Designing a minibinder against a Nitratireductor type III secretion protein

The target is a type III secretion protein from Nitratireductor, possibly a single domain of it.

Target sequence: MDKRRERRLARLVDLQGKLKRLHETRQAAHLRQAEAASTEAAEIARHFEDDDGLAELFPELYHRRIGAALDRAEKAKMASQVEAEHVATARTRARTAENNRRVLASKLDRDHEEKALLELLQIIDTSKAD

Starting binder: PSDDEEEIEEIAEELLEILIEGGGDGKDDLAEIIADLDDDEQSAFLAQLRKLSSDDDDSDVTDDFIDFFIDAFENA

Predicted starting complex, target first:
Amino acid sequence: MDKRRERRLARLVDLQGKLKRLHETRQAAHLRQAEAASTEAAEIARHFEDDDGLAELFPELYHRRIGAALDRAEKAKMASQVEAEHVATARTRARTAENNRRVLASKLDRDHEEKALLELLQIIDTSKAD
Amino acid sequence: PSDDEEEIEEIAEELLEILIEGGGDGKDDLAEIIADLDDDEQSAFLAQLRKLSSDDDDSDVTDDFIDFFIDAFENA
């Protein structure tokens, strides 16, 4: 009589799938941000190397901008790793809930078949008593 | 609002519905999931709890769940 519990477990699997997809999307966004920041750092470095006089006059400005871009890349990469942890957790919880649901569904099917058999046997027994 | 905000609100609403349907049985199972939510997910779930607490709701366990999670999140 835990059909409600089986349905709740199925809803938990679906919920964990939604959480997994949400965090996968965030992870991909953070990875794009990390790549964009790394590309920016490389572009600034190329301009620093190609600029005839400006790099000699303001080297600290260029180094600071490169460092800031690399720092943003690192922070975005760390953020993507946090999202990957949420993805792994949601995947594990979805698997556990689905396994529990399948075990419960099998038990409910066996209980239903046993009840149906016992009811049939009672019908036969009543017929024979007549 | 962004797609992210809509999805977070949908998750929070589904989580609350599961909690209410489970009654006392769902409380412990969901507590771990709720505790592992990040800040904007927890805020969305609290917003759903506050909406429910302001409505006339006949759920026997709803007020207890609302008080439990509001207290835990605001005092954590």
């Amino acid at each position: 009589m835990d059909k409600r519990r089986e349905r709740r477990l199925a809803r938990l699997v679906d919920l964990q799938g939604k959480l997994k997809r949400l965090h996968e999307t965030r992870q991909a966004a953070h990875l794009r941000q990390a790549e964009a920041a790394s590309t920016e750092a490389a572009e600034i470095a190329r301009h620093f190397e190609d600029d005839d006089g400006l790099a000699e006059l303001f080297p600290e400005l260029y180094h600071r901008r490169i460092g800031a871009a690399l720092d943003r890349a690192e922070k975005a990469k760390m953020a993507s790793q946090v999202e990957a942890e949420h993805v792994a957790t949601a995947r594990t919880r979805a698997r556990t809930a689905e396994n529990n649901r399948r075990v419960l569904a099998s038990k409910l099917d066996r209980d239903h078949e046993e009840k149906a058999l016992l009811e049939l046997l009672q019908i036969i027994d009543t017929s024979k008593a007549d | 609002p962004s797609d992210d905000e809509e999805e977070i609100e949908e998750i929070a609403e589904e989580l609350l519905e599961i909690l209410i349907e489970g009654g006392g049985d769902g409380k412990d199972d969901l507590a771990e999931i709720i505790a592992d939510l990040d800040d904007d997910e927890q805020s969305a779930f609290l917003a759903q709890l506050r909406k429910l607490s302001s409505d006339d709701d006949d759920s026997d366990v709803t007020d207890d769940f609302i008080d439990f999670f509001i207290d835990a999140f605001e005092n954590a």

All structures and binding effects here are computational estimates, and none has been tested by experiment.

Round 1. Gly22Trp/Ile33Asp alters a binder glycine that grazes target Arg8 and a helix 2 isoleucine resting against target Arg93. Predicted binding is much weaker, and the starting design remains the incumbent. The variant cannot be placed reliably on the target. A bulky ring at the end of helix 1 or a partly buried charge could be responsible.

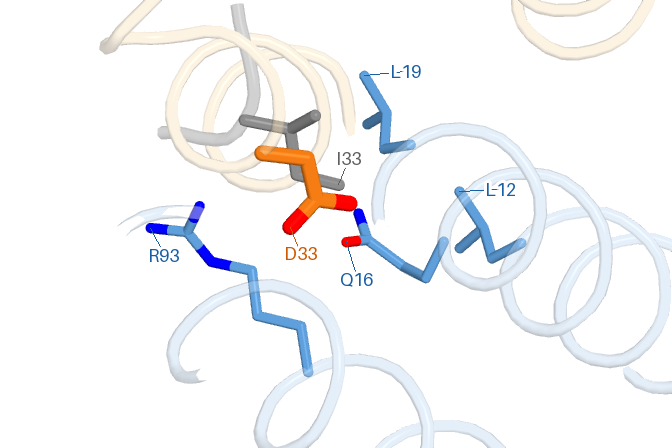
Ile33Asp overlaid on the incumbent's pose near target Leu12, Gln16, Leu19 and Arg93, with the old side chain gray, the new one orange and target residues blue. The close-ups each come from a single predicted structure, whose polar contacts are dashed; only those that persist from model to model count as bonds in the text.

Round 2. Asp4Asn/Ile11Val changes two helix 1 residues. Asp4 touches target Leu22 and forms a salt bridge with Arg26, while Ile11 nestles among target Leu15, Lys18, Leu19 and Leu22. Predicted affinity is lower, so the pair is dropped. Neutral Asn4 loses the bridge, and Val11 reaches only Lys18 and Leu19. Both lost charge pairing and reduced hydrophobic burial may contribute.

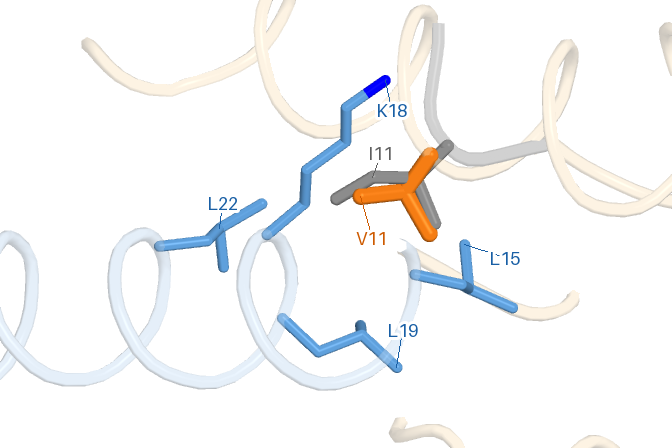
Ile11Val beside target Leu15, Lys18, Leu19 and Leu22.

Round 3. Ile33Thr/Leu37Gln replaces the isoleucine against target Arg93 and the loop leucine after helix 2, which touches target Leu19. The pair is predicted to improve binding and becomes the incumbent. Thr33 hydrogen-bonds to target Gln16 and Gln37 to target His23, while binder Asp38 gains a hydrogen bond to target His86. Although helix 1 loses some packing, uncharged polar groups seem to suit this polar edge of the site. Neither mutation can be credited alone.

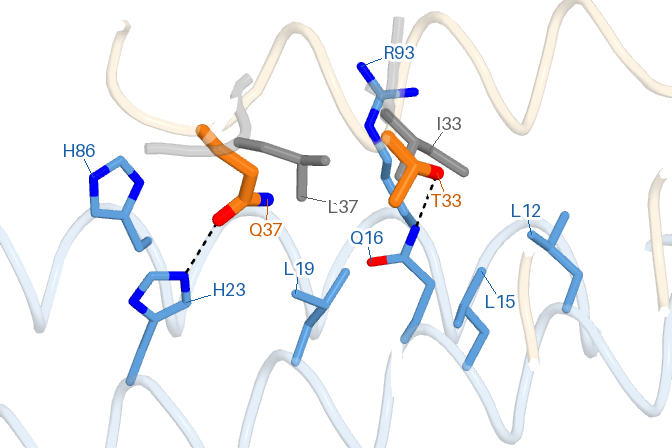
Ile33Thr/Leu37Gln with target Gln16, Leu19, His23, His86 and Arg93.

Round 4. Ile11Tyr/Ile18Asp changes two helix 1 isoleucines, the first touching target Lys18, Leu19 and Leu22, the second target Arg8, Arg11 and Leu15. Predicted affinity is far lower, and the incumbent stays. No dependable pose emerges. Tyrosine may be too large for its niche, and aspartate, despite the nearby arginines, is a poor partner for leucine.

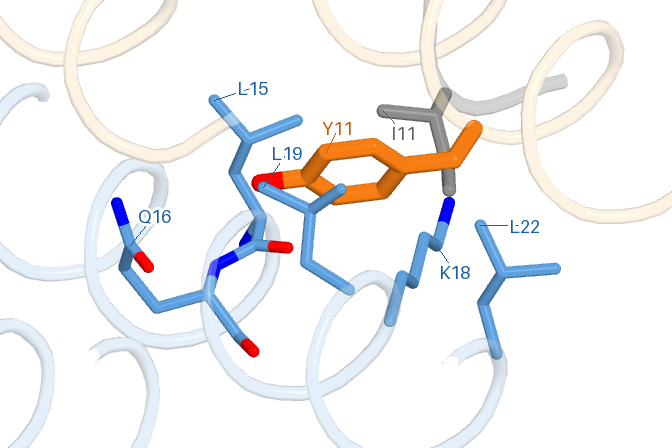
Ile11Tyr overlaid on the incumbent's pose among target Leu15, Lys18, Leu19 and Leu22.

Round 5. Ile8Leu/Glu21Leu again involves helix 1. Ile8 brushes target Leu22 and Arg26, while Glu21 makes salt bridges with target Arg7 and Arg11 and a backbone hydrogen bond to Arg4. The pair is predicted to be strongly deleterious and is discarded. Leu8 is as peripheral as its predecessor. Leu21 keeps the backbone bond and leans on Arg7 and Arg8, but forfeits both bridges, the likeliest cost in so positive a patch.

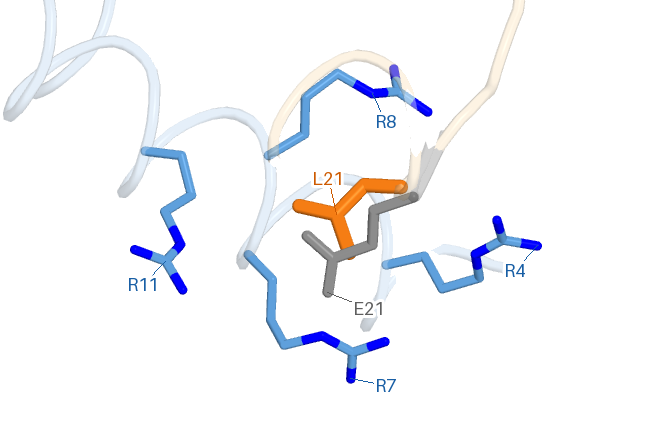
Glu21Leu facing target Arg4, Arg7, Arg8 and Arg11.

Round 6. Asp4Val/Glu17Gln neutralizes two helix 1 acids, paired with target Arg26 and Arg11 respectively. Predicted binding is much weaker, leaving the incumbent in place. Val4 settles against target Leu22, and Gln17 only skims Arg11. A small hydrophobic contact apparently cannot repay two lost salt bridges.

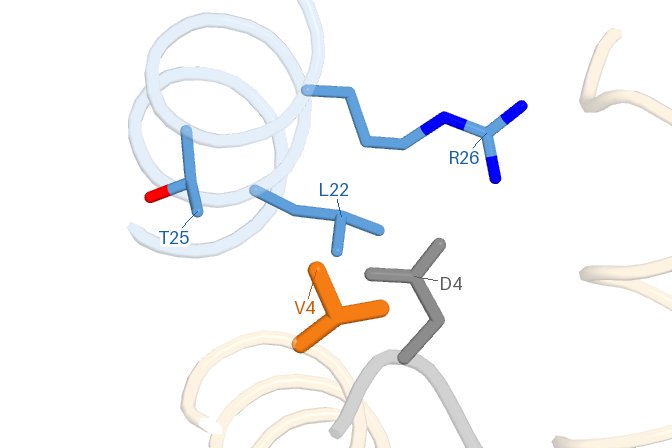
Asp4Val near target Leu22, Thr25 and Arg26.

Round 7. Asp36Leu/Glu41Arg changes Asp36 in helix 2, which touches target Thr89 and pairs with Arg93, and Glu41 in helix 3, which pairs with target Arg26. This is predicted to impair binding severely and is not kept. The modeled arrangement is too uncertain to read. Removing one acid and setting an arginine opposite another arginine probably spoils the charge match.

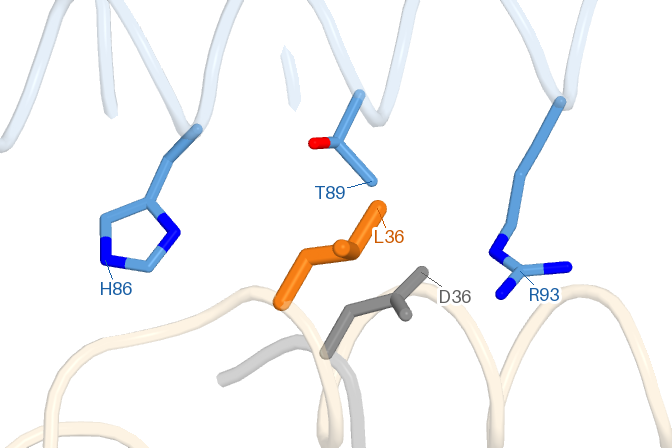
Asp36Leu overlaid on the incumbent's pose near target His86, Thr89 and Arg93.

Round 8. Glu10Asp/Glu14Tyr alters two helix 1 glutamates. Glu10 bridges to target Lys18, and Glu14 bridges to target Arg11 while touching Leu15. Predicted affinity is lower, and the incumbent holds. Asp10 retains its bridge. Tyr14 hydrogen-bonds to target Asp14 and lies against Leu15 and Lys18, but gives up Arg11, and binder Ile18 loses packing. These losses may outweigh the ring's new contacts.

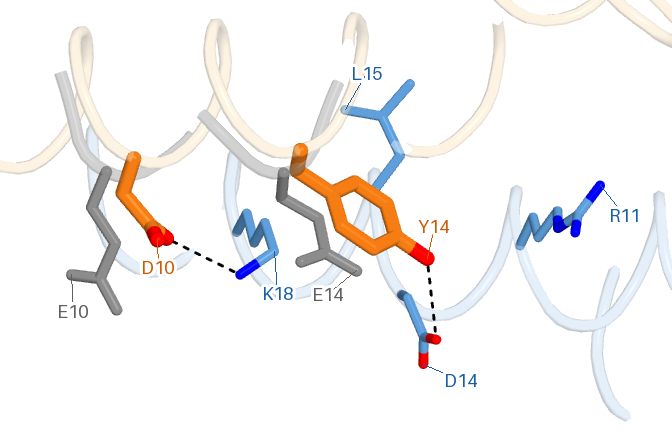
Glu10Asp/Glu14Tyr near target Arg11, Asp14, Leu15 and Lys18, with the old binder overlaid on the new pose.

Round 9. Leu15Met/Gln37Pro replaces the helix 1 leucine that meets the target's own Leu15 and the loop glutamine bonded to target His23. The pair is predicted to be highly deleterious and is set aside. Met15 keeps its contact, but Pro37 finds no lasting partner, and the bond from binder Thr33 to target Gln16 also disappears. Proline lacks a polar side chain and may additionally distort the loop.

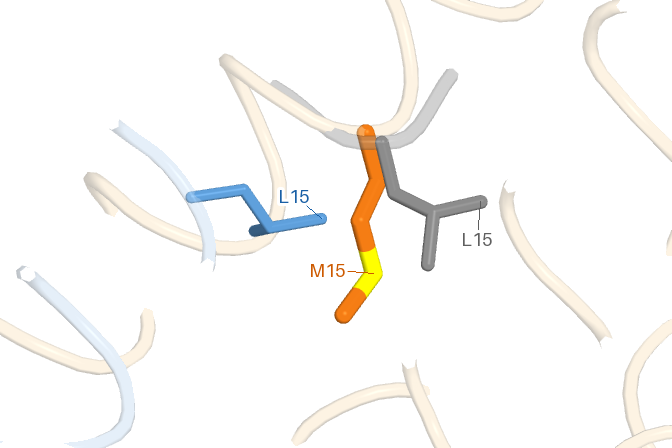
Binder Leu15Met opposite target Leu15.

Round 10. Glu14Trp/Phe45Tyr changes the glutamate touching target Arg11 and Leu15, and a helix 3 phenylalanine against target Leu19. Predicted binding is far weaker, so neither is retained. The model offers no trustworthy complex. Tryptophan removes a charge and adds bulk, while tyrosine may push a hydroxyl into nonpolar surroundings.

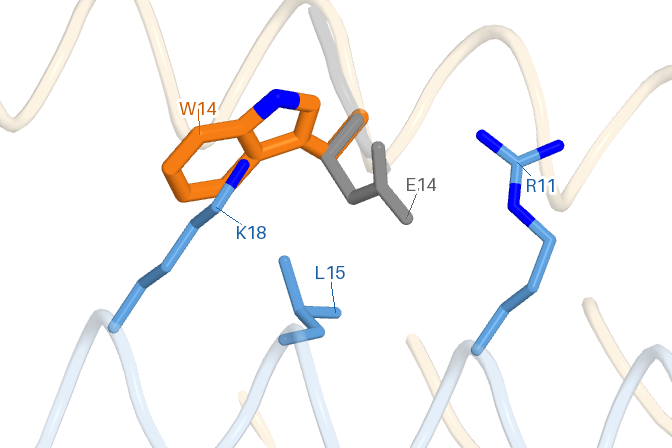
Glu14Trp overlaid on the incumbent's pose beside target Arg11, Leu15 and Lys18.

Round 11. Ser54Thr/Ala76Gln alters a loop residue and the binder's last residue, neither in sustained contact with the target. Predicted affinity is higher, and this variant is the new incumbent. The new side chains also stay clear of the target, and binder Asp36 loses some packing against target Arg93. The contacts do not explain the gain.

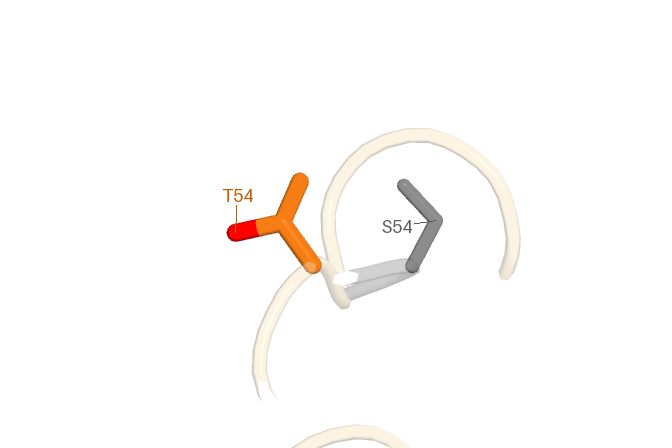
Ser54Thr, with no target residue near enough to draw.

Round 12. Asp4Val/Glu7Leu replaces two acids early in helix 1, one paired with target Arg26, the other lying against target Leu22. The pair is predicted to impair binding and is dropped. Val4 touches target Leu22 and Thr25, and Leu7 touches target Arg21 and Leu22. The Arg26 bridge is gone, as is the one from binder Glu17 to target Arg11, suggesting again that charge matters more here than added hydrophobic surface.

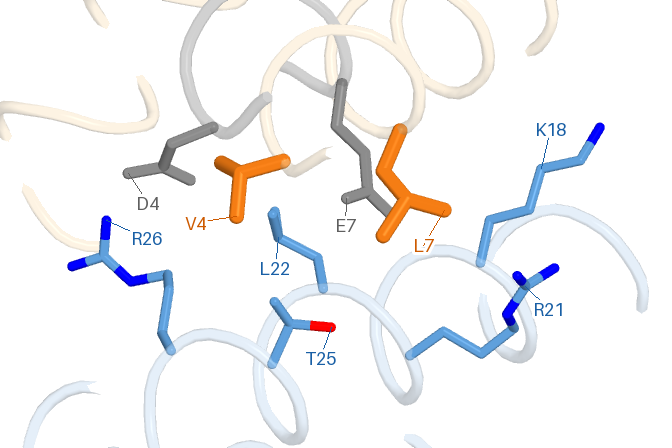
Asp4Val/Glu7Leu with target Arg21, Leu22, Thr25 and Arg26.

Round 13. Glu14Ile/Gly22Ser changes the glutamate at target Arg11 and Leu15, and a glycine now without a persistent target contact. Predicted binding is weaker, and the incumbent stands. Ile14 rests on target Leu15 and Lys18, while Ser22 grazes target Arg8. Like tyrosine and tryptophan, isoleucine cannot pair with Arg11, a plausible shared cost.

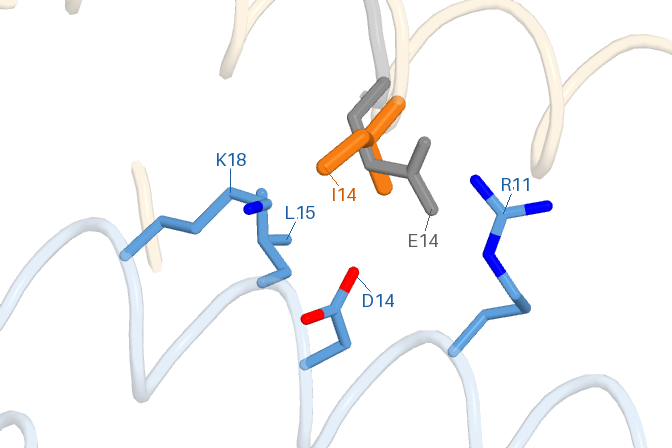
Glu14Ile near target Arg11, Asp14, Leu15 and Lys18.

Round 14. Gly22Ser/Glu32Ser combines the same glycine mutation with one in helix 2, where Glu32 lies along target Arg93 and forms a salt bridge with it. The combination is predicted to be deleterious and is not adopted. Ser22 again skims target Arg8, and short, neutral Ser32 hardly reaches Arg93. The lost bridge may be responsible, though Ser22, shared with the previous round, could also contribute.

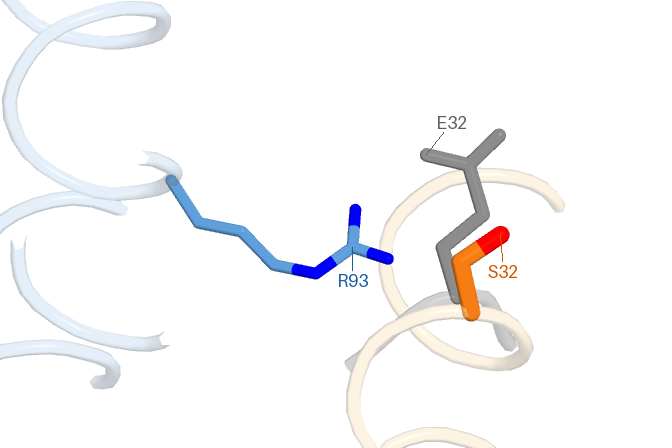
Glu32Ser beside target Arg93.

Round 15. Glu7Asp/Ile11Gly shortens two helix 1 residues that touch target Leu22, with Ile11 also meeting target Lys18 and Leu19. Predicted affinity is much lower, and the incumbent is unchanged. No well-defined binding mode is found. Glycine probably leaves a cavity and loosens the helix. Together with valine and tyrosine, it suggests that position 11 is particular about size.

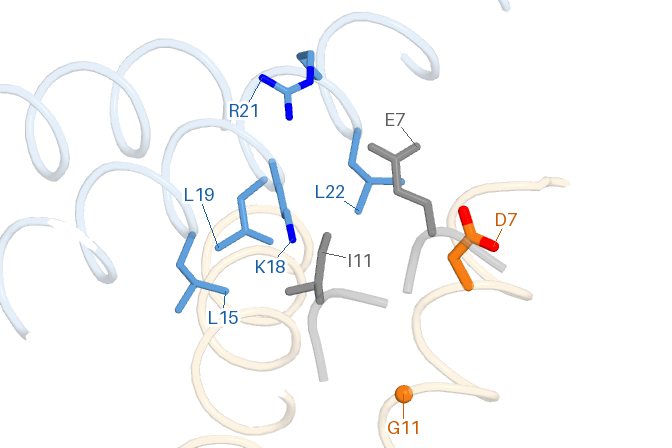
Glu7Asp/Ile11Gly overlaid on the incumbent's pose near target Lys18, Leu19 and Leu22.

Round 16. Glu7Asp/Leu30Phe changes the glutamate against target Leu22 and a helix 2 leucine that lightly touches target Leu12 and Leu15. The pair is predicted to impair binding greatly and is discarded. Asp7 scarcely reaches Leu22, and Phe30 makes no stable target contact. These small losses do not fully explain so large an effect, though the ring might disturb the binder's own core.

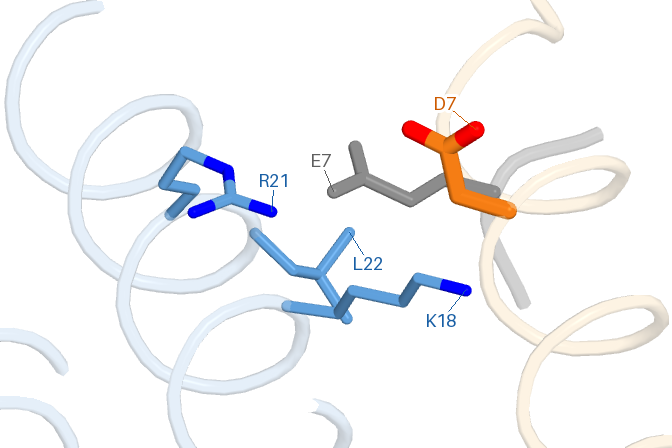
Glu7Asp near target Lys18, Arg21 and Leu22.

Round 17. Gly26Ala/Glu41Tyr alters a loop glycine grazing target Arg8 and the helix 3 glutamate paired with target Arg26. Predicted binding is far weaker, so the incumbent remains. Ala26 still only grazes Arg8. Tyr41 contacts target Leu22, His23 and Arg26 and hydrogen-bonds to the last, but the salt bridge is lost. As in round 7, the missing acid is a likely cause, although alanine could also strain the loop.

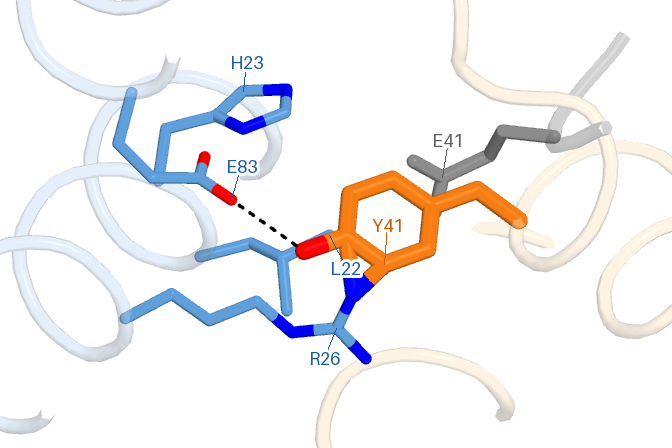
Glu41Tyr among target Leu22, His23, Arg26 and Glu83.

The best design overall comes from round 11 and carries Ile33Thr/Leu37Gln/Ser54Thr/Ala76Gln. Its interface is modeled with confidence, and its predicted affinity is much higher than that of the starting design.

Final binder: PSDDEEEIEEIAEELLEILIEGGGDGKDDLAETIADQDDDEQSAFLAQLRKLSTDDDDSDVTDDFIDFFIDAFENQ

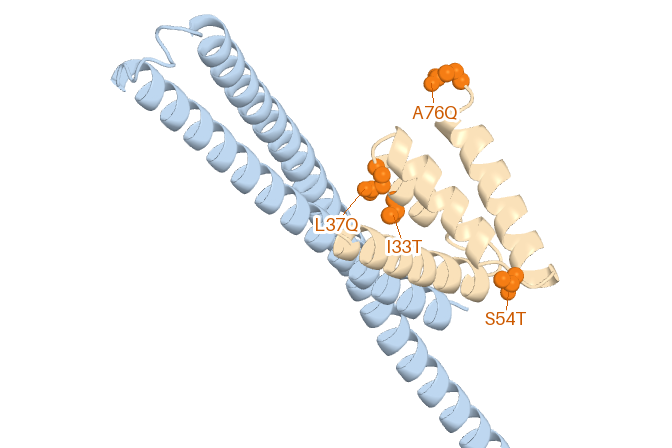
The final complex, with the target pale blue, the binder pale orange and side chains that differ from the start as orange spheres.

Because every round changes two residues, preferences at single positions are inferences. The predictions favor a snug hydrophobic center: binder Ile11, Leu15, Ile18 and Phe45, supported by the long side chain of Glu7, covering target Leu15, Leu19 and Leu22. Around it they favor acids facing the target's positive charges, with binder Asp4 and Glu41 at Arg26, Glu10 at Lys18, Glu14, Glu17 and Glu21 at Arg11, and Glu32 and Asp36 at Arg93. At binder positions 33 and 37 they favor neutral hydrogen-bonding side chains that reach target Gln16 and His23. They disfavor trading salt bridges for hydrophobic or aromatic contacts, shrinking or enlarging Ile11, putting charge in the hydrophobic center, and placing proline at position 37.